The target, a nuclear transport factor 2 family protein from Actinomycetota: MADAPDLTDPTELVRTVQWLRDKALIEALPQRYAHGLDTRQFDKARAVFRDDCTVKGSLVEAPIDPYWEKLTPGVQAYQATMHFMGNQCCEVEPGADTGYVETYAVAYHMEEQDSGRADLVMGVRYCDDVARDGDGWLIVKRTAIPVWVRGPLPREP

The starting design, a 66-residue minibinder: MSDEELREKAEKVFEGILKEEDEKFKVVISELILRLIRRYADSKGDFSEETLKEFLKVLFRRIAFI

Backbone model:
């Protein structure tokens, strides 16, 4: 077992509280992303990514801004989306300026009822490298690993 | 066709699609996508570049696969 901090020591207490705050802020980044997308507050969702962030998805890798330009009209076109985020593993050392958070997601993409278009559900692992930004944190590299998909797939050209 | 051969072929085809549609994107073929490609090509009995191209275009248009 790693050495536990001595919380009766004020210096170790402050460092531990700062570490816990950092962990909570890092874990919030993927959740803020999901909430921003699903409530159509795209600027709020975009804000969790540093401007030089790269995104690696299922079919493409791109800088965040070109990726965002393709993503948001596509999200808007669904009647609703819901990214259910959880099962997080967060790795940050006390005092560090970088960290990592991995988040499981089930992403629901719901079409208009009776549109002739089928819903799509995807299981994804979001693997996010993060960096400190002032008193907060930002995602600087996202790898979205698709695990499974449910919904009709195209069978015709 | 081995998984490695299929991946290389799909990557070549998708690079062509991206040159035509969006030069800012680099090709990635995830393991899930490779399995979907194989299943589609198997159902058609056809691993030609034309068949792969049509399937990849459809996937690329669906933002869930981005």
């Amino acid at each position: 077992m790693a050495d536990a901090p001595d919380l009766t020591d004020p210096t170790e207490l402050v460092r531990t509280v700062q570490w816990l705050r950092d962990k909570a802020l890092i874990e919030a980044l993927p959740q803020r992303y999901a909430h921003g997308l699903d409530t159509r507050q795209f600027d709020k969702a975009r804000a969790v990514f540093r401007d030089d962030c790269t995104v690696k998805g299922s079919l493409v890798e791109a800088p965040i801004d070109p990726y965002w330009e393709k993503l948001t009209p596509g999200v808007q076109a669904y009647q609703a989306t819901m990214h259910f985020m959880g099962n997080q593993c967060c790795e940050v050392e006390p005092g560090a300026d970088t960290g990592y958070v991995e988040t499981y997601a089930v992403a629901y993409h719901m079409e208009e009822q009776d549109s002739g278009r089928a819903d799509l559900v995807m299981g994804v692992r979001y693997c996010d490298d993060v960096a400190r930004d002032g008193d907060g944190w930002l995602i600087v590299k996202r790898t979205a690993i698709p695990v499974w998909v449910r919904g009709p797939l195209p069978r015709e050209p | 066709m081995s998984d490695e051969e299929l991946r290389e072929k799909a990557e070549k085809v998708f690079e062509g699609i991206l040159k035509e549609e969006d030069e800012k994107f680099k090709v990635v073929i995830s393991e899930l996508i490779l399995r979907l490609i194989r299943r589609y090509a198997d159902s058609k009995g056809d691993f030609s570049e034309e068949t792969l191209k049509e399937f990849l275009k459809v996937l690329f248009r669906r933002i869930a696969f981005i």

The site had two main sides. On one, target residues Lys56 to Ala62 offered exposed backbone and the nonpolar Leu59 and Val60, beside a helix bearing Pro66, Tyr67, Lys70 and Leu71. On the other lay Leu120, Met122 and a largely hydrophobic, proline-rich stretch from Pro146 to Pro157. All structures and outcomes here were predicted by a model, not measured by experiment.

The first mutant made p.Phe14Tyr, p.Phe60Glu and p.Phe65Met in the starting design, the initial running best. Binder Phe14 had touched target Leu59 and Val60, Phe60 had touched target Val60 and Lys70, and Phe65 had lain against target Leu120, Met122, Val149 and Leu153. This binder was predicted to be a far weaker hit than the running best. It could not be placed reliably on the target. Disturbing three aromatic contacts at once probably cost too much packing, though no single change could be blamed.

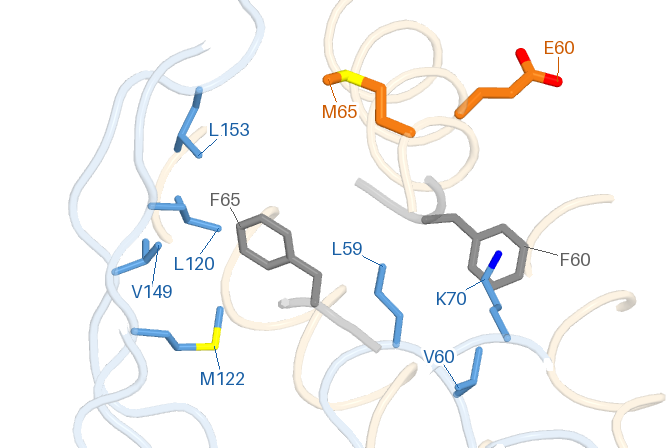
Changes p.Phe65Met and p.Phe60Glu laid onto the earlier pose, with old side chains gray, new ones orange, and target residues including Val60, Lys70 and Met122 blue. Here and below, any dashes link polar atoms that lie close in one sampled model; the description keeps to bonds found in a majority of the models.

The next mutant combined p.Phe25Asp, p.Val28Ala and p.Leu59Gln. Binder Phe25, in a loop, had covered target Val60, Ala62, Pro66, Tyr67 and Lys70, and Val28 had met target Lys56 and Leu59 to Glu61. The binder's own Leu59 had only grazed target Leu59. With these changes, predicted binding suffered greatly. The pose shifted, and Asp25 formed a salt bridge with target Lys70 but left Pro66 and Tyr67, while Ala28 covered less surface. The ion pair apparently did not repay the lost packing.

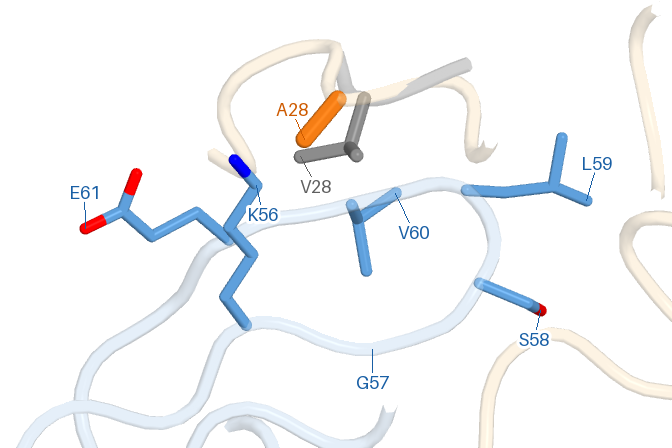
Change p.Val28Ala beside target residues Lys56 to Glu61.

Another mutant carried p.Lys44Asp, p.Ile63Phe and p.Phe65Tyr. Binder Lys44 had made no lasting contact, Ile63 had touched target Leu71, Gly74 and Tyr78, and Phe65 had occupied the patch around target Met122. For modelled binding, the combination was very harmful. In a different pose, Phe63 took over that patch and Tyr65 moved to target Val60, Tyr67, Lys70 and Leu71. The larger side chains may have fitted poorly, but the contacts alone did not explain the loss.

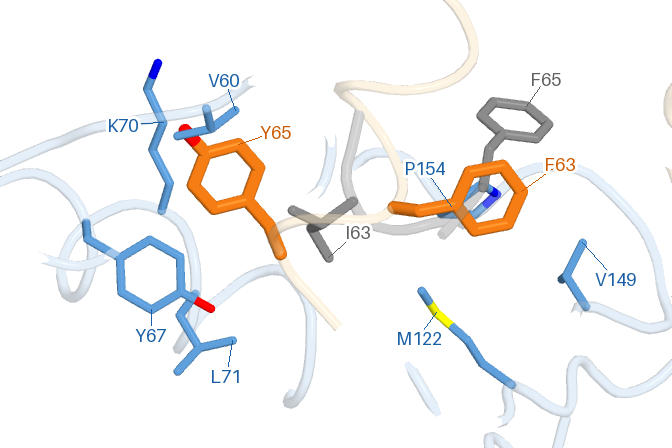
Changes p.Phe65Tyr and p.Ile63Phe near target Tyr67, Lys70, Met122 and Val149, with the old binder laid onto the new pose.

Changes p.Gly16Ala, p.Glu23Gly and p.Phe60Glu followed. Of the old binder residues, only Phe60 in the third helix had steadily touched the target, at Val60 and Lys70. In predicted binding, this mutant was essentially unchanged. Glu60 hardly reached the target, while binder Glu21 gained a salt bridge to target Lys70. The ring at position 60 thus seemed dispensable in this setting, suggesting that its removal alone had not caused the first mutant's decline.

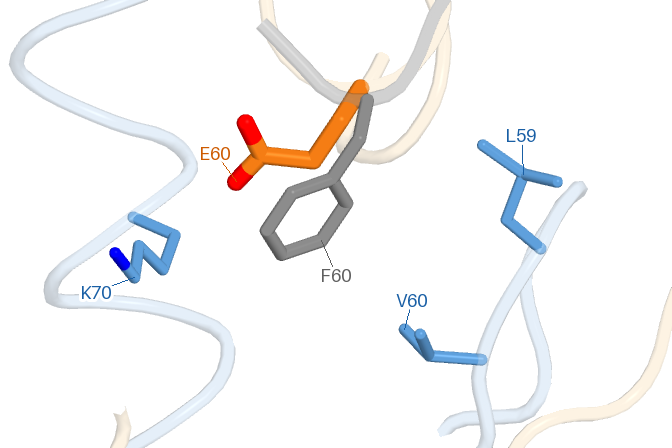
Change p.Phe60Glu with target Leu59, Val60 and Lys70.

The next mutant joined p.Lys26Arg, p.Ile33Leu and p.Val58Arg. Binder Lys26 had shared a backbone hydrogen bond with target Glu61, Ile33 had rested on target Ser58 and Leu59, and Val58 on target Pro154. The result was a weaker predicted hit than the running best. Arg26 kept its bond and Arg58 bonded to the backbone of target Pro154, but Leu33 lost touch with target Ser58, and binder Ile66 lost its backbone bond there. Loosening around that serine may have outweighed the gain.

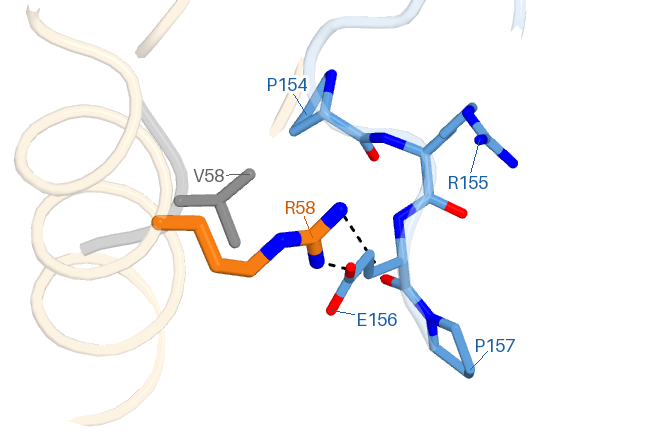
Change p.Val58Arg beside target Pro154 to Pro157.

The single change p.Phe55Ala removed a ring in the binder's third helix that had only brushed target Pro154. Predicted binding improved, and the mutant became the running best. Ala55 itself scarcely met target Leu153, but binder Val58 now packed against that leucine, the Ile63 backbone bonded to target Ser58, and Glu21 paired with target Lys70. Some contacts were lost, including the backbone bond from binder Ser30 to target Ser58. Removing a bulky, little-used side chain probably let the helix settle more favorably.

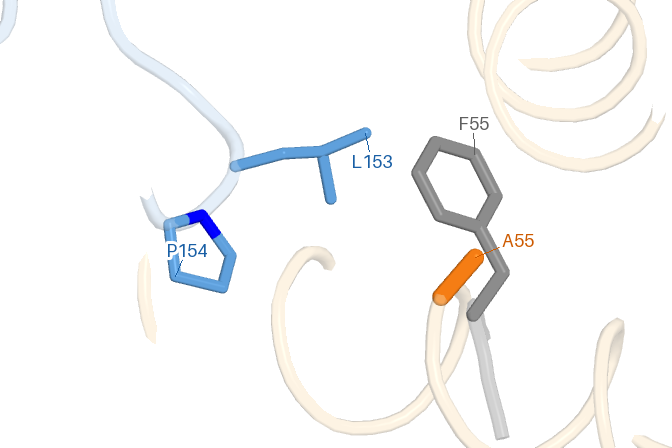
Change p.Phe55Ala with target Leu153 and Pro154.

On this new background, p.Lys44Arg altered a residue in the binder's second helix that had no stable target partner. For computed binding, the change was inconsequential, and it was not kept. Arg44 likewise found no partner, as might be expected of an exchange that preserved charge outside the main interface.

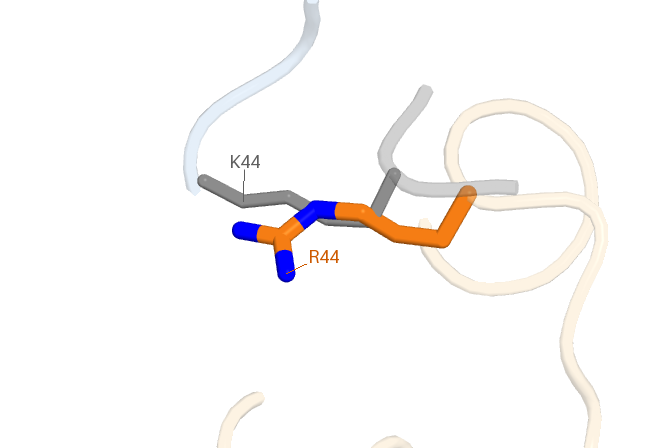
Change p.Lys44Arg, with no target residue near enough to draw.

The following mutant carried p.Glu21Tyr, p.Val27Tyr and p.Ser30Glu. Binder Glu21 had formed the salt bridge with target Lys70, Val27 had grazed target Leu59, and Ser30 had sat against target Pro146. Binding-wise, the mutant was predicted to be severely impaired. No dependable pose emerged, so the cause remained uncertain. Losing the salt bridge, or forcing a longer, charged side chain into the serine's place, could each have contributed.

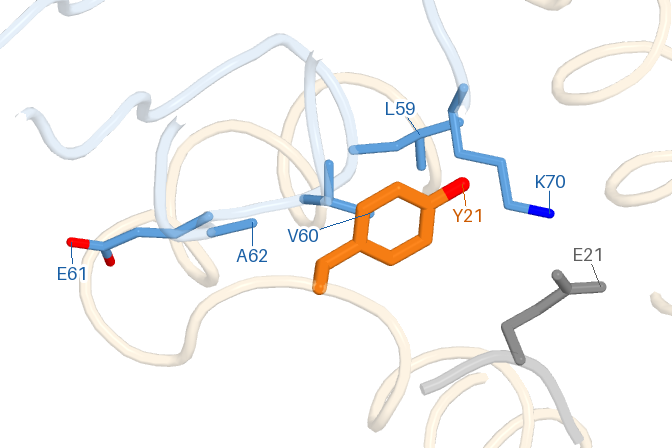
Change p.Glu21Tyr laid onto the earlier pose, near target Leu59 to Ala62 and Lys70.

Next came p.Phe14Leu, p.Glu23Ile and p.Lys44Arg. Phe14, in the binder's first helix, had touched target Leu59 and Val60, whereas the other two had lacked steady contacts. This binder was a stronger predicted hit than the running best, and all three changes were carried forward. Leu14 retained target Leu59, Ile23 lay against target Lys70, and Arg44 reached target Pro157. Binder Ser30 regained its backbone bond to target Ser58, although Glu21 lost its salt bridge. Isoleucine plausibly suited the nonpolar stem of the lysine. Since p.Lys44Arg alone had done little, the other changes were the likelier contributors.

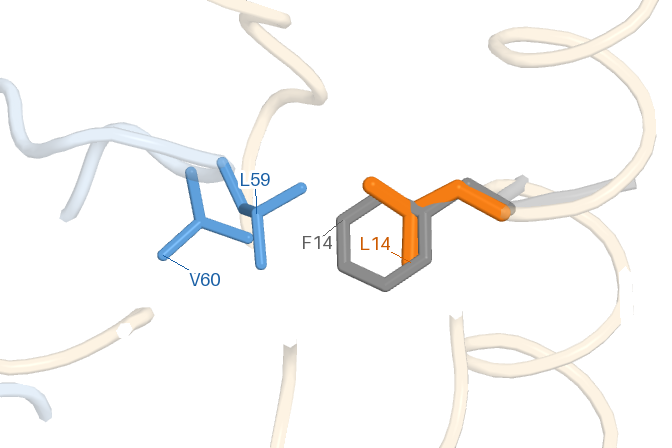
Change p.Phe14Leu with target Leu59 and Val60.

A further mutant combined p.Phe25Tyr, p.Leu36Ala and p.Tyr40Arg. Binder Phe25 had nestled among target Val60, Ala62, Pro66 and Lys70. In the second helix, Leu36 had touched target Val149 and Pro152, and Tyr40 target Leu153. Modelled binding suffered badly, and the binder's position could not be established with confidence. Adding a hydroxyl on one side of the site while stripping hydrophobic surface from the other may have weakened both attachments.

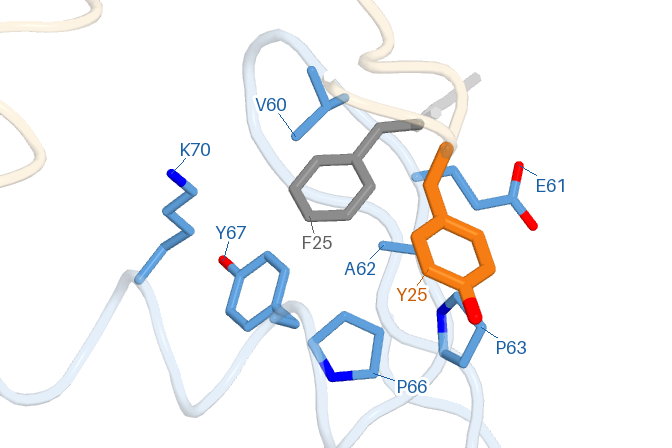
Change p.Phe25Tyr laid onto the earlier pose, near target Val60, Ala62, Pro66 and Lys70.

Change p.Ile37Val shortened a residue in the binder's second helix that had made no persistent target contact. For predicted binding it made little difference, and the running best stood. Val37 also stayed clear of the target, so the missing methyl group probably mattered little to the interface.

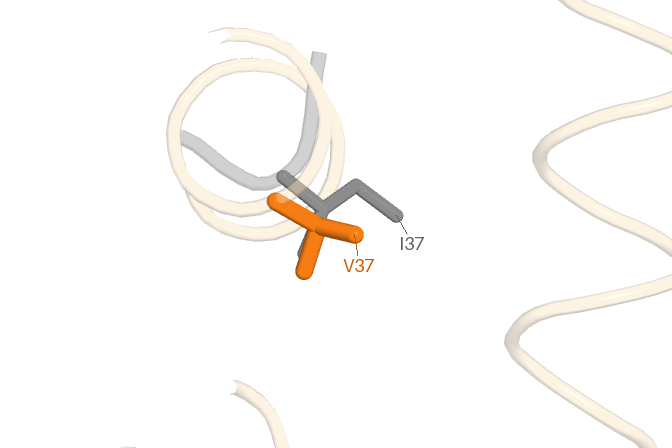
Change p.Ile37Val, with no target residue within drawing range.

The next mutant brought together p.Lys26Arg, p.Val28Tyr and p.Ala64Lys. Binder Lys26 and Val28 had paired their backbones with target Glu61 and Leu59, respectively, with Val28 also touching target Lys56 and Val60. Binder Ala64 had rested on target Leu59. In computed binding, this mutant was greatly impaired. Arg26 nevertheless gained a salt bridge to target Glu61, and Tyr28 a backbone bond to target Val60. However, Lys64 barely reached target Leu59, and binder Phe60 and Phe65 lost target Val60 and Leu71, respectively. Poorer packing near the binder's C terminus may have outweighed the added polar bonds.

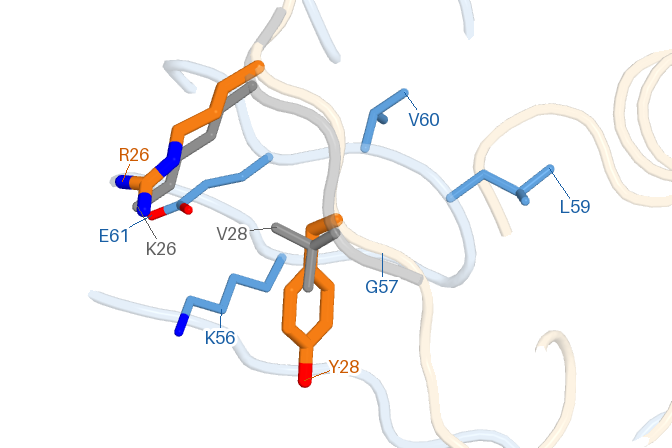
Changes p.Val28Tyr and p.Lys26Arg with target Lys56, Leu59, Val60 and Glu61.

Change p.Phe25Glu, made alone, replaced the binder ring that had lain among target Val60, Ala62, Pro66 and Lys70. The mutant was predicted to be a far weaker hit than the running best. Glu25 touched target Glu61, Ala62 and Pro63 instead, leaving most of the old patch. Here the loss could be assigned to one position, and it probably reflected lost hydrophobic packing, perhaps worsened by placing a negative charge beside target Glu61.

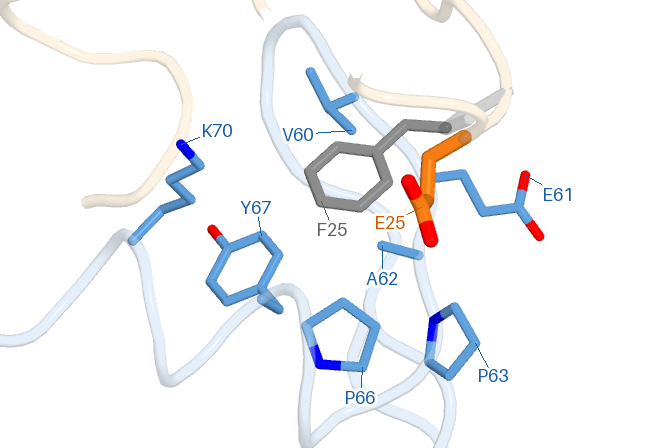
Change p.Phe25Glu with target Val60 to Pro63, Pro66, Tyr67 and Lys70.

In p.Arg44Ala, the binder gave up the long side chain that had reached target Pro157. Predicted binding was largely unaffected, and the running best kept its arginine. Ala44 had no steady partner, while binder Tyr40 picked up target Arg155. Together with the earlier exchange of lysine for arginine, this suggested that position 44 contributed little.

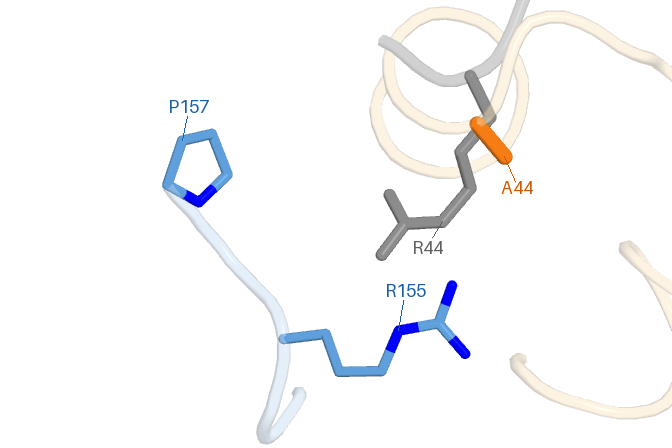
Change p.Arg44Ala with target Arg155 and Pro157.

Change p.Arg62Phe fell in the binder's third helix. Arg62 had formed a salt bridge with target Glu111, hydrogen-bonded to the backbone of target Ala118 and Gly151, and touched target Pro152. For modelled binding, the change was very harmful. Phe62 made none of those contacts and lay against target Tyr78 instead. A phenyl ring cannot donate hydrogen bonds as arginine does, which probably explained the loss.

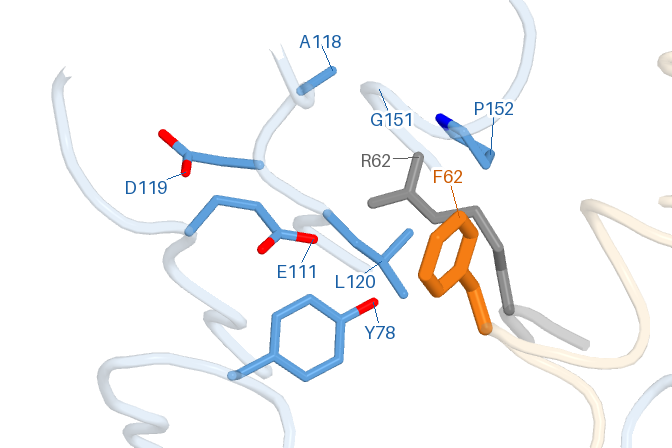
Change p.Arg62Phe with target Tyr78, Glu111, Ala118, Gly151 and Pro152.

Change p.Ile33Val trimmed the residue in the binder's second helix that had rested on target Ser58 and Leu59. Binding-wise, the mutant was predicted to be improved, and it became the running best. Val33 kept both contacts, and the backbone of binder Ile66 gained hydrogen bonds to target Tyr33 and Tyr126, although Arg62 lost its salt bridge to target Glu111. Valine retains the beta branching that the leucine tried earlier lacked, and its smaller size may have allowed a closer fit.

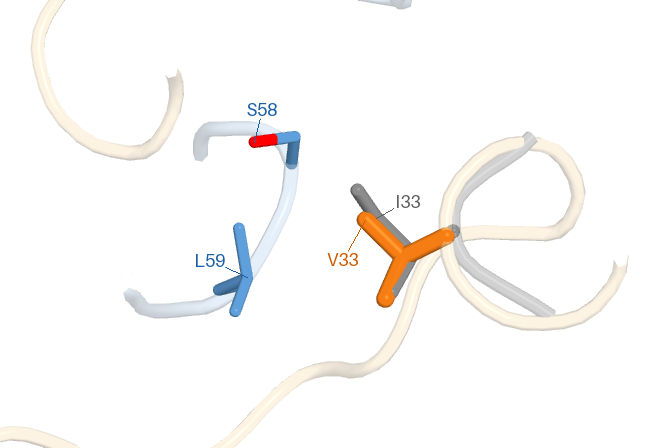
Change p.Ile33Val with target Ser58 and Leu59.

This mutant was the best design overall, carrying p.Phe14Leu, p.Glu23Ile, p.Ile33Val, p.Lys44Arg and p.Phe55Ala. It was predicted to bind far better than the starting design, and its interface was modelled with confidence.

Its sequence: MSDEELREKAEKVLEGILKEEDIKFKVVISELVLRLIRRYADSRGDFSEETLKEALKVLFRRIAFI

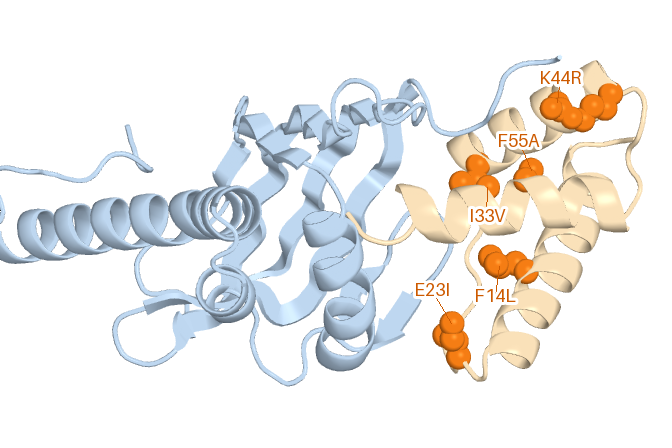
The whole final complex, with the target pale blue, the binder pale orange, and side chains that differ from the start as orange spheres.

The predictions favored a binder loop whose backbone, at positions 26, 28 and 30, paired with target Glu61, Leu59 and Ser58. Beside it they favored phenylalanine at binder position 25, covering target Val60, Ala62, Pro66 and Lys70. Across the site they favored arginine at binder position 62, apparently more for its bonds to the backbone of target Ala118 and Gly151 than for its salt bridge. Single changes also supported a compact valine at binder position 33 and a small alanine at 55, while Leu14 and Ile23 were supported only as part of a group.

Nonpolar side chains completed the preferred interface. Binder Leu32, Leu36 and Tyr40 lined the target stretch from Pro146 to Leu153. Binder Ile63 ended up on target Leu59, Leu120 and Met122, Phe65 on target Val60, Tyr67, Lys70 and Leu71, and Ile66 on target Met122 and Val124. Binder positions 37 and 44 tolerated the single changes tried. The predictions disfavored an acidic residue at binder position 25, the loss of hydrogen bond donors at 62, and combinations that gained polar contacts at the expense of established packing.